Designing a minibinder for a Hirschia protein

The target is the regulator of ribonuclease activity B domain-containing protein from Hirschia.

Target sequence: MFNYPDDFDGEMLGHIRDDGSDMDQPMVIDFAIDAHPENIAEKVAAACKTQLATKGYQVEIIEPDPEDPEDDRWSVYCSIHMIPVYEEIVQIQQELHAIAEPLGGAADGWGTYGNAPENN

Starting binder sequence: SKPIEDYTDEEFEELIEEFEELLEELGTKKYELSRKERRHIVRKAVRVGYKIRQIARFRGEKMSIEELKEYMKEKASEKGVPPHVLLLELRKL

Predicted starting complex, target first:
């Protein structure tokens, strides 16, 4: 077991490991992009689909929950099955930010359900 | 939305029940929920948990943001949700 850097990405990786995931095996990682309002989300999602087309990402617009009147923000998620390597996760967030920022969006972190059998 | 000082005891209990039901849904419906649905439930659960804390503090209970985060992670674990699933939204508190 090795220590992750002391930042959000390292903290997330440590918690994923501590919750029972095998950090040497792949898991679906969901990269979030703040992309509000709807027209920005549409532009960002289209750009991600185009620029990441052959890299195994699933790109999805997340609209505000219509059943939750306090949820009013639009976002885009780019999800990929990958081994959760810190340096790659940092690089992907930088790549997504470079795609999103000229269009009015911003990379906004990431998460996962992990890969423990009981969590799937 | 309703001011935190206007919650009755019954409404406060209903909010606590809503929070637990949202986590239970995440833990028991993993094969039925889309990724979008799960993201919506997580966002709502964290927001409702925060509201519970605000009401509790109005009523004189001490609860730091860090204590709230630990409470929500523990409840997630009890409902079969890996606590790290909440972390992106918890960071935003």
């Amino acid at each position: 077991m090795f220590n992750y850097p002391d930042d959000f990405d390292g903290e997330m990786l440590g918690h994923i490991r501590d919750d029972g995931s095998d950090m040497d095996q792949p898991m679906v990682i969901d990269f979030a992009i703040d992309a509000h309002p709807e027209n920005i989300a549409e532009k960002v999602a289209a750009a991600c689909k185009t620029q990441l087309a052959t890299k195994g990402y699933q790109v999805e617009i997340i609209e505000p929950d219509p059943e939750d009147p306090e949820d009013d923000r639009w976002s885009v998620y780019c999800s990929i099955h990958m081994i959760p390597v810190y340096e790659e996760i940092v690089q992907i967030q930088q790549e997504l930010h470079a795609i999103a920022e000229p269009l009015g969006g911003a990379a906004d972190g990431w998460g996962t359900y992990g890969n423990a059998p009981e969590n799937n | 939305s309703k001011p935190i000082e206007d919650y009755t005891d019954e409404e406060f209990e209903e909010l606590i029940e809503e929070f637990e039901e949202l986590l239970e849904e995440l833990g028991t419906k993993k094969y039925e929920l889309s990724r979008k649905e799960r993201r919506h439930i997580v966002r709502k659960a964290v927001r409702v948990g925060y509201k519970i804390r605000q009401i509790a503090r109005f009523r004189g209970e001490k609860m730091s943001i860090e204590e709230l985060k630990e409470y929500m992670k523990e409840k997630a674990s009890e409902k079969g949700v890996p606590p790290h699933v909440l972390l992106l939204e918890l960071r935003k508190l």

All structures and binding outcomes here come from computation rather than measurement.

What do K30P and E61V do to the starting binder, our first reference? K30, in helix 1, grazes target E118 and N120, while loop residue E61 has no lasting target contact.

Prediction: Computed binding is essentially unchanged, so the reference stays. P30 only brushes target Y113, and V61 remains unengaged. Both old side chains probably contribute little.

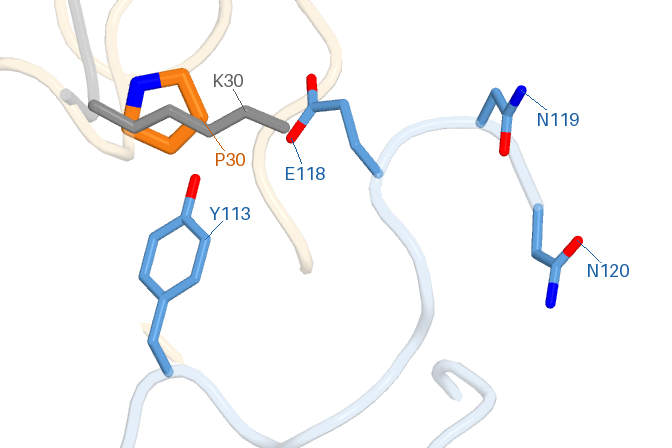
K30P near target Y113, E118, N119 and N120, with the old side chain gray, the new one orange and target residues blue. Each close-up shows one of several predicted models, with close polar atoms joined by dashes; the description keeps to bonds found in a majority of the models.

How does the binder fare with P82N and P83H? P82, in the loop before helix 4, rests against target D19, which P83, in that helix, only skims.

Prediction: The design is predicted to bind worse and is dropped. N82 lies against target H15, and H83 finds no stable partner. Binder H84 loses its packing on target D19 and its hydrogen bond to the T112 backbone, and binder V85 leaves target Y113. The rigid prolines may together help position helix 4.

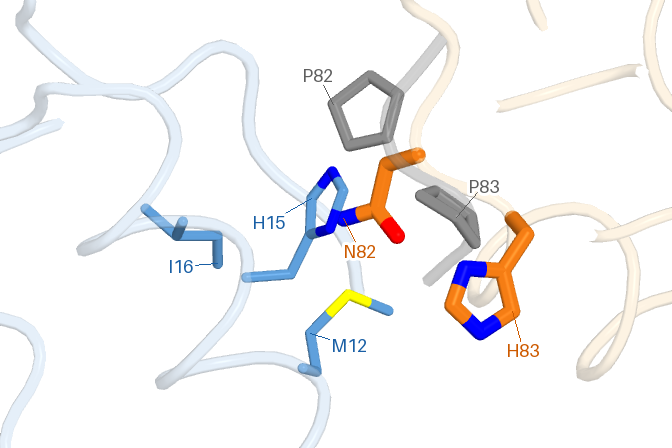
P82N and P83H near target M12, H15 and I16, with the old binder overlaid on the new pose.

What about L26M with L87S? L26, in helix 1, lightly touches target Y113, and L87, in helix 4, sits against target M12 and H15.

Prediction: The design is level by the score and is not kept. M26 stays peripheral, while the smaller S87 reaches target M12 but not H15. A large hydrophobic side chain seems dispensable at binder position 87.

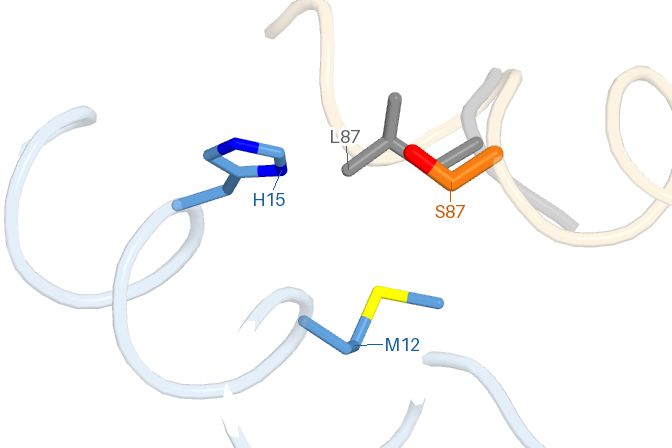
L87S beside target M12 and H15.

What happens with R35E and R38I in helix 2? R35 forms a salt bridge with target D30, and R38 leans on target Y113.

Prediction: Computed binding holds steady, and the reference stands. I38 still meets target Y113, but E35 puts a negative charge near target D30. New hydrogen bonds, from binder K30 to target N119 and binder Y31 to the target's E118 backbone, may offset the repulsion.

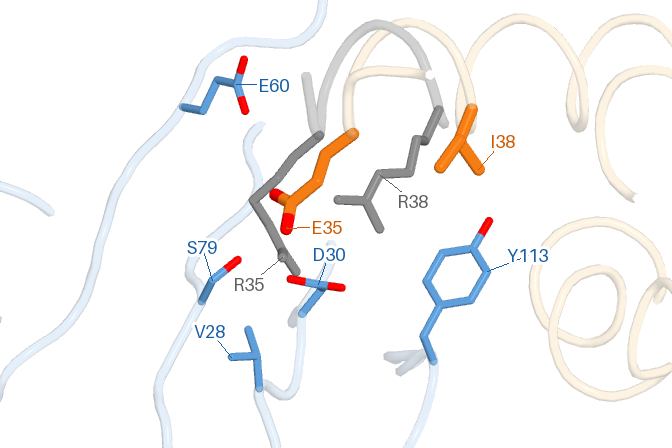
R35E and R38I with target V28, D30, E60, S79 and Y113.

Where do H84Y and K92D, both in helix 4, lead? H84 nestles among target H15, I16, D19 and T112, hydrogen bonding to D19 and the T112 backbone. K92 makes a salt bridge with target D108.

Prediction: This design is predicted to bind about as well as the reference, which stays. Y84 keeps the packing, adds target Y113 and trades the old hydrogen bonds for one to the Y113 backbone. D92 faces the like charge of target D108, but binder R91 takes over the salt bridge, possibly compensating.

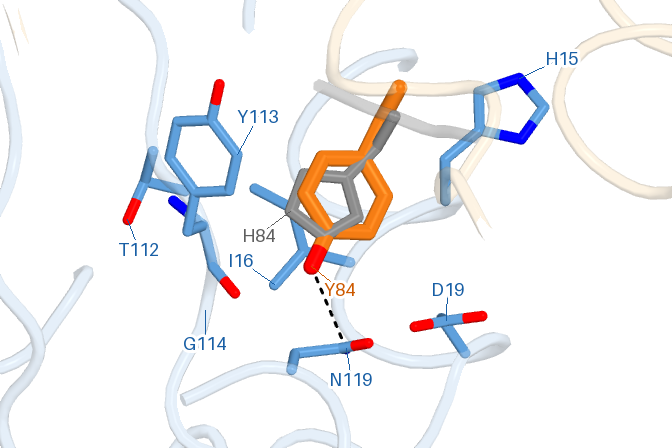
H84Y among target H15, I16, D19, T112 and Y113.

What follows from H40N and P83Y? H40, in helix 2, hydrogen bonds to the target's E63 backbone and lies against D65. P83 has only glancing contact with target D19.

Prediction: Computed binding hardly moves, and neither replacement is kept. N40 retains target D65 but loses the hydrogen bond. Y83 meets target H15, and its backbone bonds to target D19. Gains and losses may cancel.

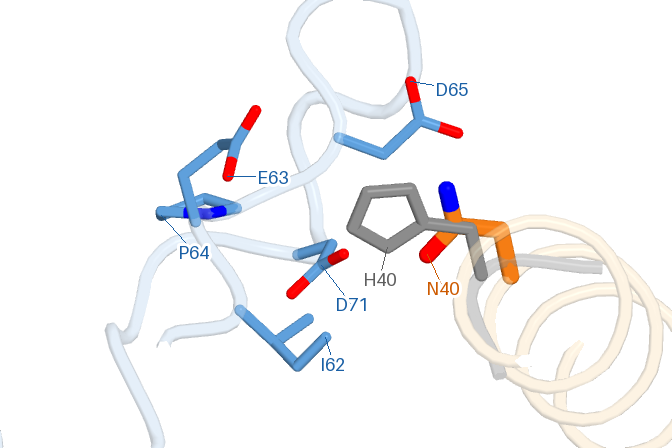
H40N beside target I62, E63, P64 and D65.

How do R91Q and K92E affect the end of helix 4? R91 rests on target F8, and K92 pairs with target D108.

Prediction: Computed binding goes down, so the reference stays. Q91 still touches target F8, but E92 brings a negative charge close to target D108. Unlike in the K92D design, no arginine remains at 91 to take over the salt bridge, which may explain the difference.

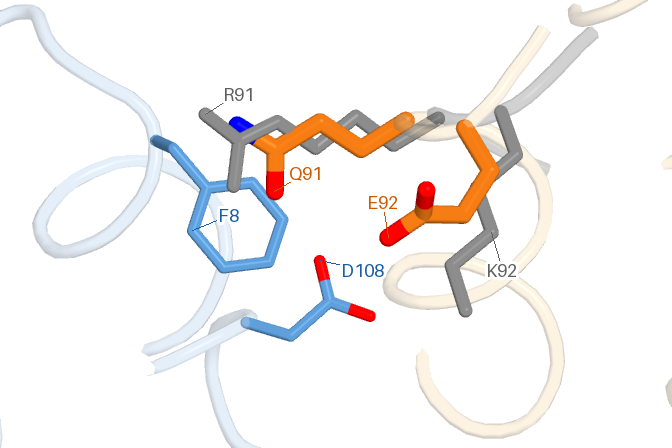
R91Q and K92E with target F8 and D108.

What if helix 2 carries K36Y and R47I? K36 lies along target E60, I62 and E63, forming a salt bridge with E63. R47 bridges to target D68 and E70.

Prediction: The pair is computed to be unfavorable and is discarded. Y36 touches target I62 and hydrogen bonds to E63, while I47 rests against target D71. Binder H40 also loses its hold on target E63 and D65. Removing positive charges from this acidic surface is the likely cost, though either replacement could be responsible.

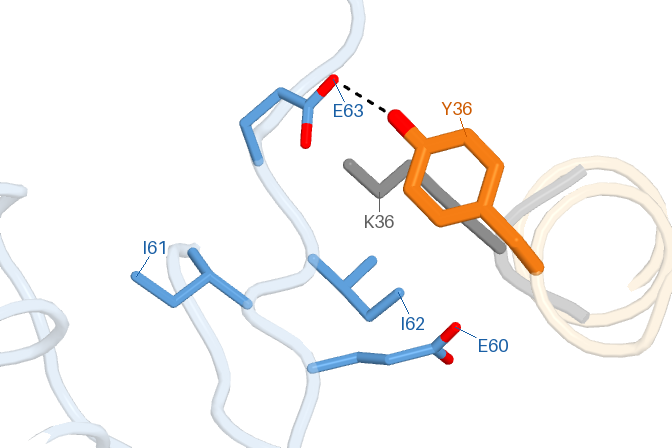
K36Y beside target E60, I61, I62 and E63.

What comes of K44N with K92N? K44, in helix 2, contacts target D68, and K92 supplies the salt bridge to target D108.

Prediction: The design is inferior by the score and is set aside. N44 has no stable contact, N92 merely skims target R73 and D108, and binder K51 loses its bridge to target E70. Since binder R91 again picks up target D108, the loss may arise along the target's acidic loop around D68.

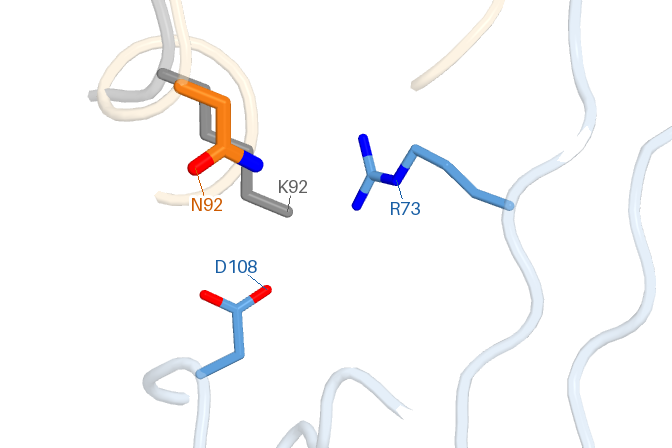
K92N near target R73 and D108.

How does R39L combine with P83H? R39, in helix 2, forms salt bridges with target D30 and E60 and lies across I62 and Y77. P83 sits just within reach of target D19.

Prediction: The combination is computed to be neutral, leaving the reference in place. L39 keeps the packing on target I62 and Y77 without the salt bridges, and the H83 backbone hydrogen bonds to target D19. Covering that hydrophobic patch may matter more than charge at binder position 39.

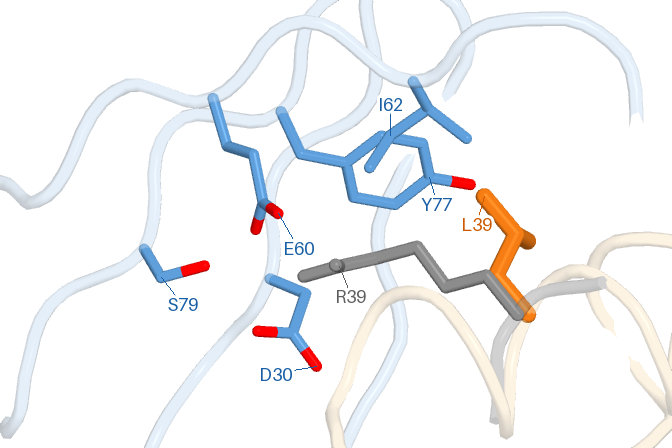
R39L with target D30, E60, I62 and Y77.

What is the effect of P82G and L88V? Loop residue P82 contacts target D19, and L88, in helix 4, fits against target F8, G109 and W110.

Prediction: Computed binding stays about the same, and the reference is retained. G82 scarcely reaches target D19, and the shorter V88 keeps target F8 and G109 but not W110. Neither that proline nor the W110 contact appears essential.

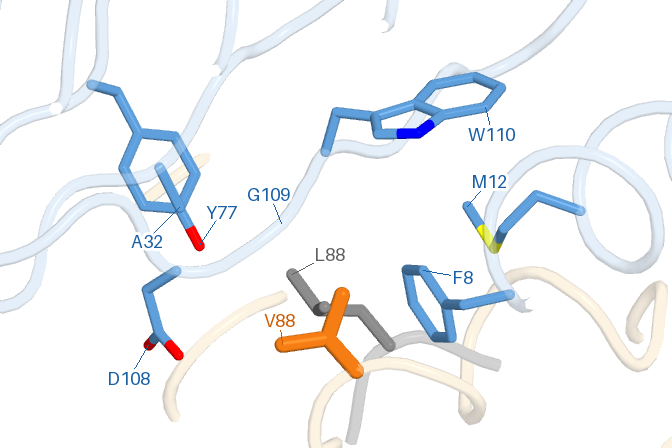
L88V near target F8, M12, G109 and W110.

What do K30R and K44H bring? K30 hovers at the edge of target E118 and N120, while K44 lies against target D68.

Prediction: Computed binding goes up, and this design becomes the reference. R30 settles against target Y113, and H44 maintains the contact with target D68. Arginine's flat guanidinium group suits an aromatic ring, a plausible source of the gain, although neither replacement is tested alone.

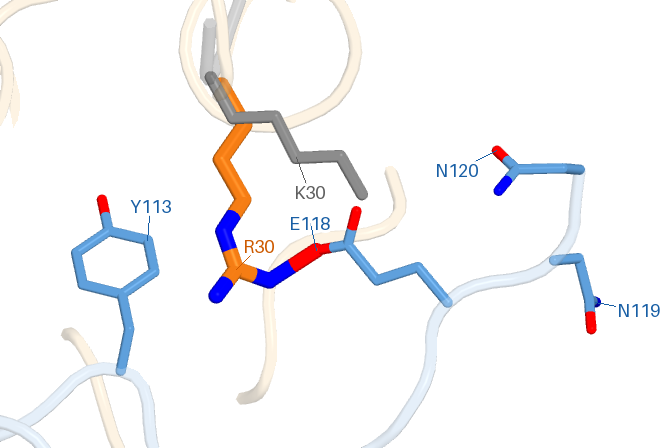
K30R with target Y113, E118, N119 and N120.

How does this reference respond to H44L and R47K in helix 2? H44 touches target D68, and R47 bridges to D68 while lying against target E70 and D71.

Prediction: The design is predicted to bind far worse and is dropped. L44 has no lasting partner, and K47 keeps the bridge to target D68 but leaves E70 and D71. Binder K36 also loses its packing on target E60, I62 and E63. Leucine probably suits the acidic loop poorly, and lysine may not span it as arginine does.

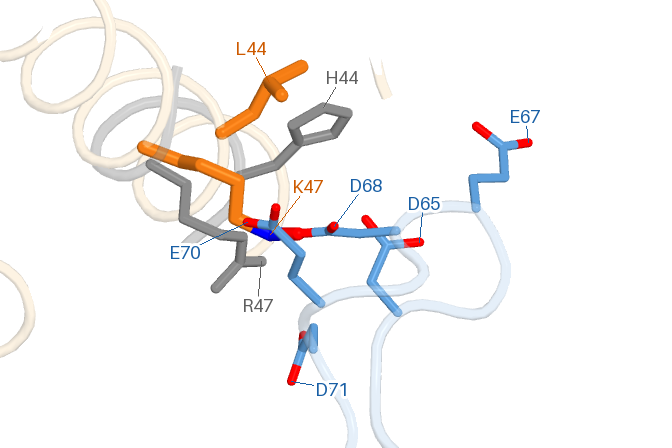
H44L and R47K beside target D65, E67, D68, E70 and D71.

What results from R35M and K36H in the same helix? R35 pairs with target D30, while K36 runs along target E60 and I62 and bridges to E63.

Prediction: By the score, the design is inferior, so the reference holds. M35 contacts target D30, I62 and Y77, and H36 touches target I62 and hydrogen bonds to E63. Both positions lose their salt bridges, and binder R39 loses its bridge to target E60. New bridges from binder R30 and R38 to target D19 and D30, respectively, apparently do not make up for this.

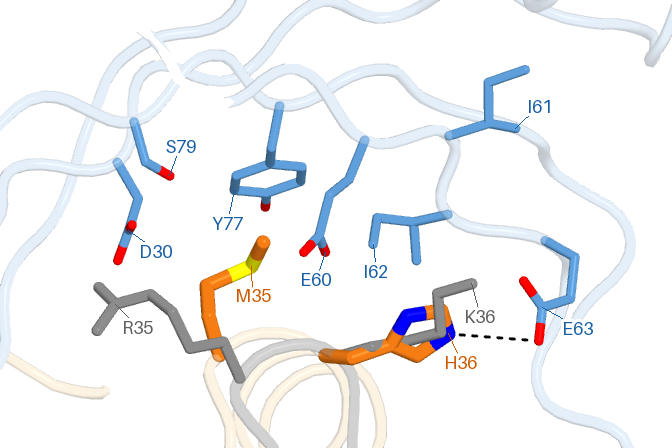
R35M and K36H with target D30, E60, I62, E63 and Y77.

What about Y31R together with R39Y? Y31, in helix 1, touches and hydrogen bonds to target E118. R39 covers target I62 and Y77, bridges to D30 and E60, and hydrogen bonds to S79.

Prediction: The pair is computed to be favorable and is carried into a new reference. R31 hydrogen bonds to the target backbone at P117 and N120, while binder R30 and P82 gain contact with target N119. Y39 lies against target D30, I62 and Y77 and hydrogen bonds to D30. Tyrosine's ring and hydroxyl seem suited to this partly hydrophobic, partly acidic patch, but the gain could equally come from the contacts at the target's C-terminus.

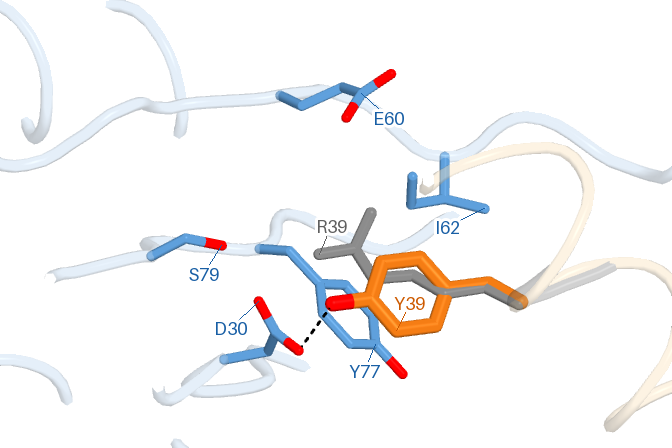
R39Y among target D30, E60, I62, Y77 and S79.

What do R57Q in helix 2 and I65K in helix 3 do? Neither original residue makes sustained contact with the target.

Prediction: Computed binding goes down, and the reference is kept. Q57 and K65 do not engage the target either. Elsewhere, binder K36 loses a salt bridge to target E60 and binder K69 gains one to target E11, among other shifts. The contacts do not clearly explain this result.

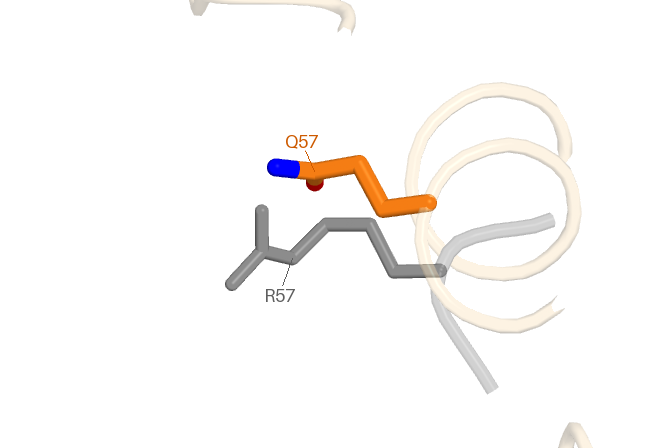
R57Q, with no target residue close enough to be drawn.

The best design overall carries K30R, Y31R, R39Y and K44H. It is predicted to bind better than the starting binder, and its interface is modelled with confidence.

Final binder sequence: SKPIEDYTDEEFEELIEEFEELLEELGTKRRELSRKERYHIVRHAVRVGYKIRQIARFRGEKMSIEELKEYMKEKASEKGVPPHVLLLELRKL

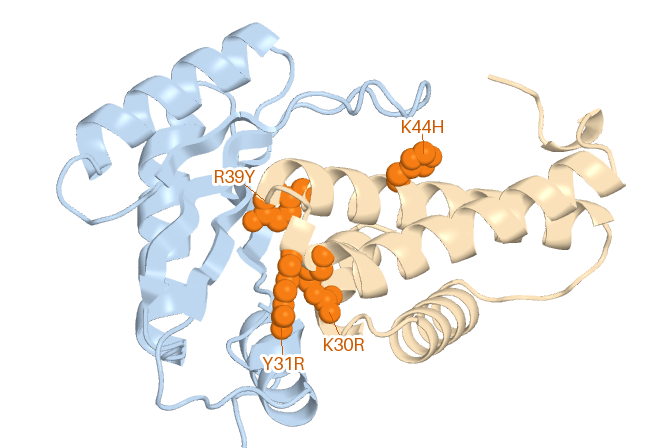
The final complex, with the target pale blue, the binder pale orange and side chains that differ from the start as orange spheres.

For this target, the predictions favor a positively charged helix 2 along the acidic surface. Binder R35 pairs with target D30, K36 with target E60 and E63, R43 with target D71, R47 with target D68 and D71, and K51 with target E70. Binder position 39 seems to need bulk over target I62 and Y77 more than charge, with tyrosine in the best design, alongside histidine at 44 against target D68. In helix 1, the favored arginines at 30 and 31 reach target Y113 and the C-terminus. These gains come from paired replacements, so individual credit is uncertain.

In helix 4, the models suggest an aromatic residue at 84 against target H15, I16 and D19, a hydrophobic one at 88 against target F8, and a positive charge at 91 or 92 for target D108. Smaller side chains are tolerated at 87 and 88.

The predictions argue against replacing binder K36 or R47, putting asparagine or leucine at 44, removing the positive charges at both 91 and 92, or replacing both prolines at 82 and 83. Even positions away from the interface, such as 57 and 65, call for caution.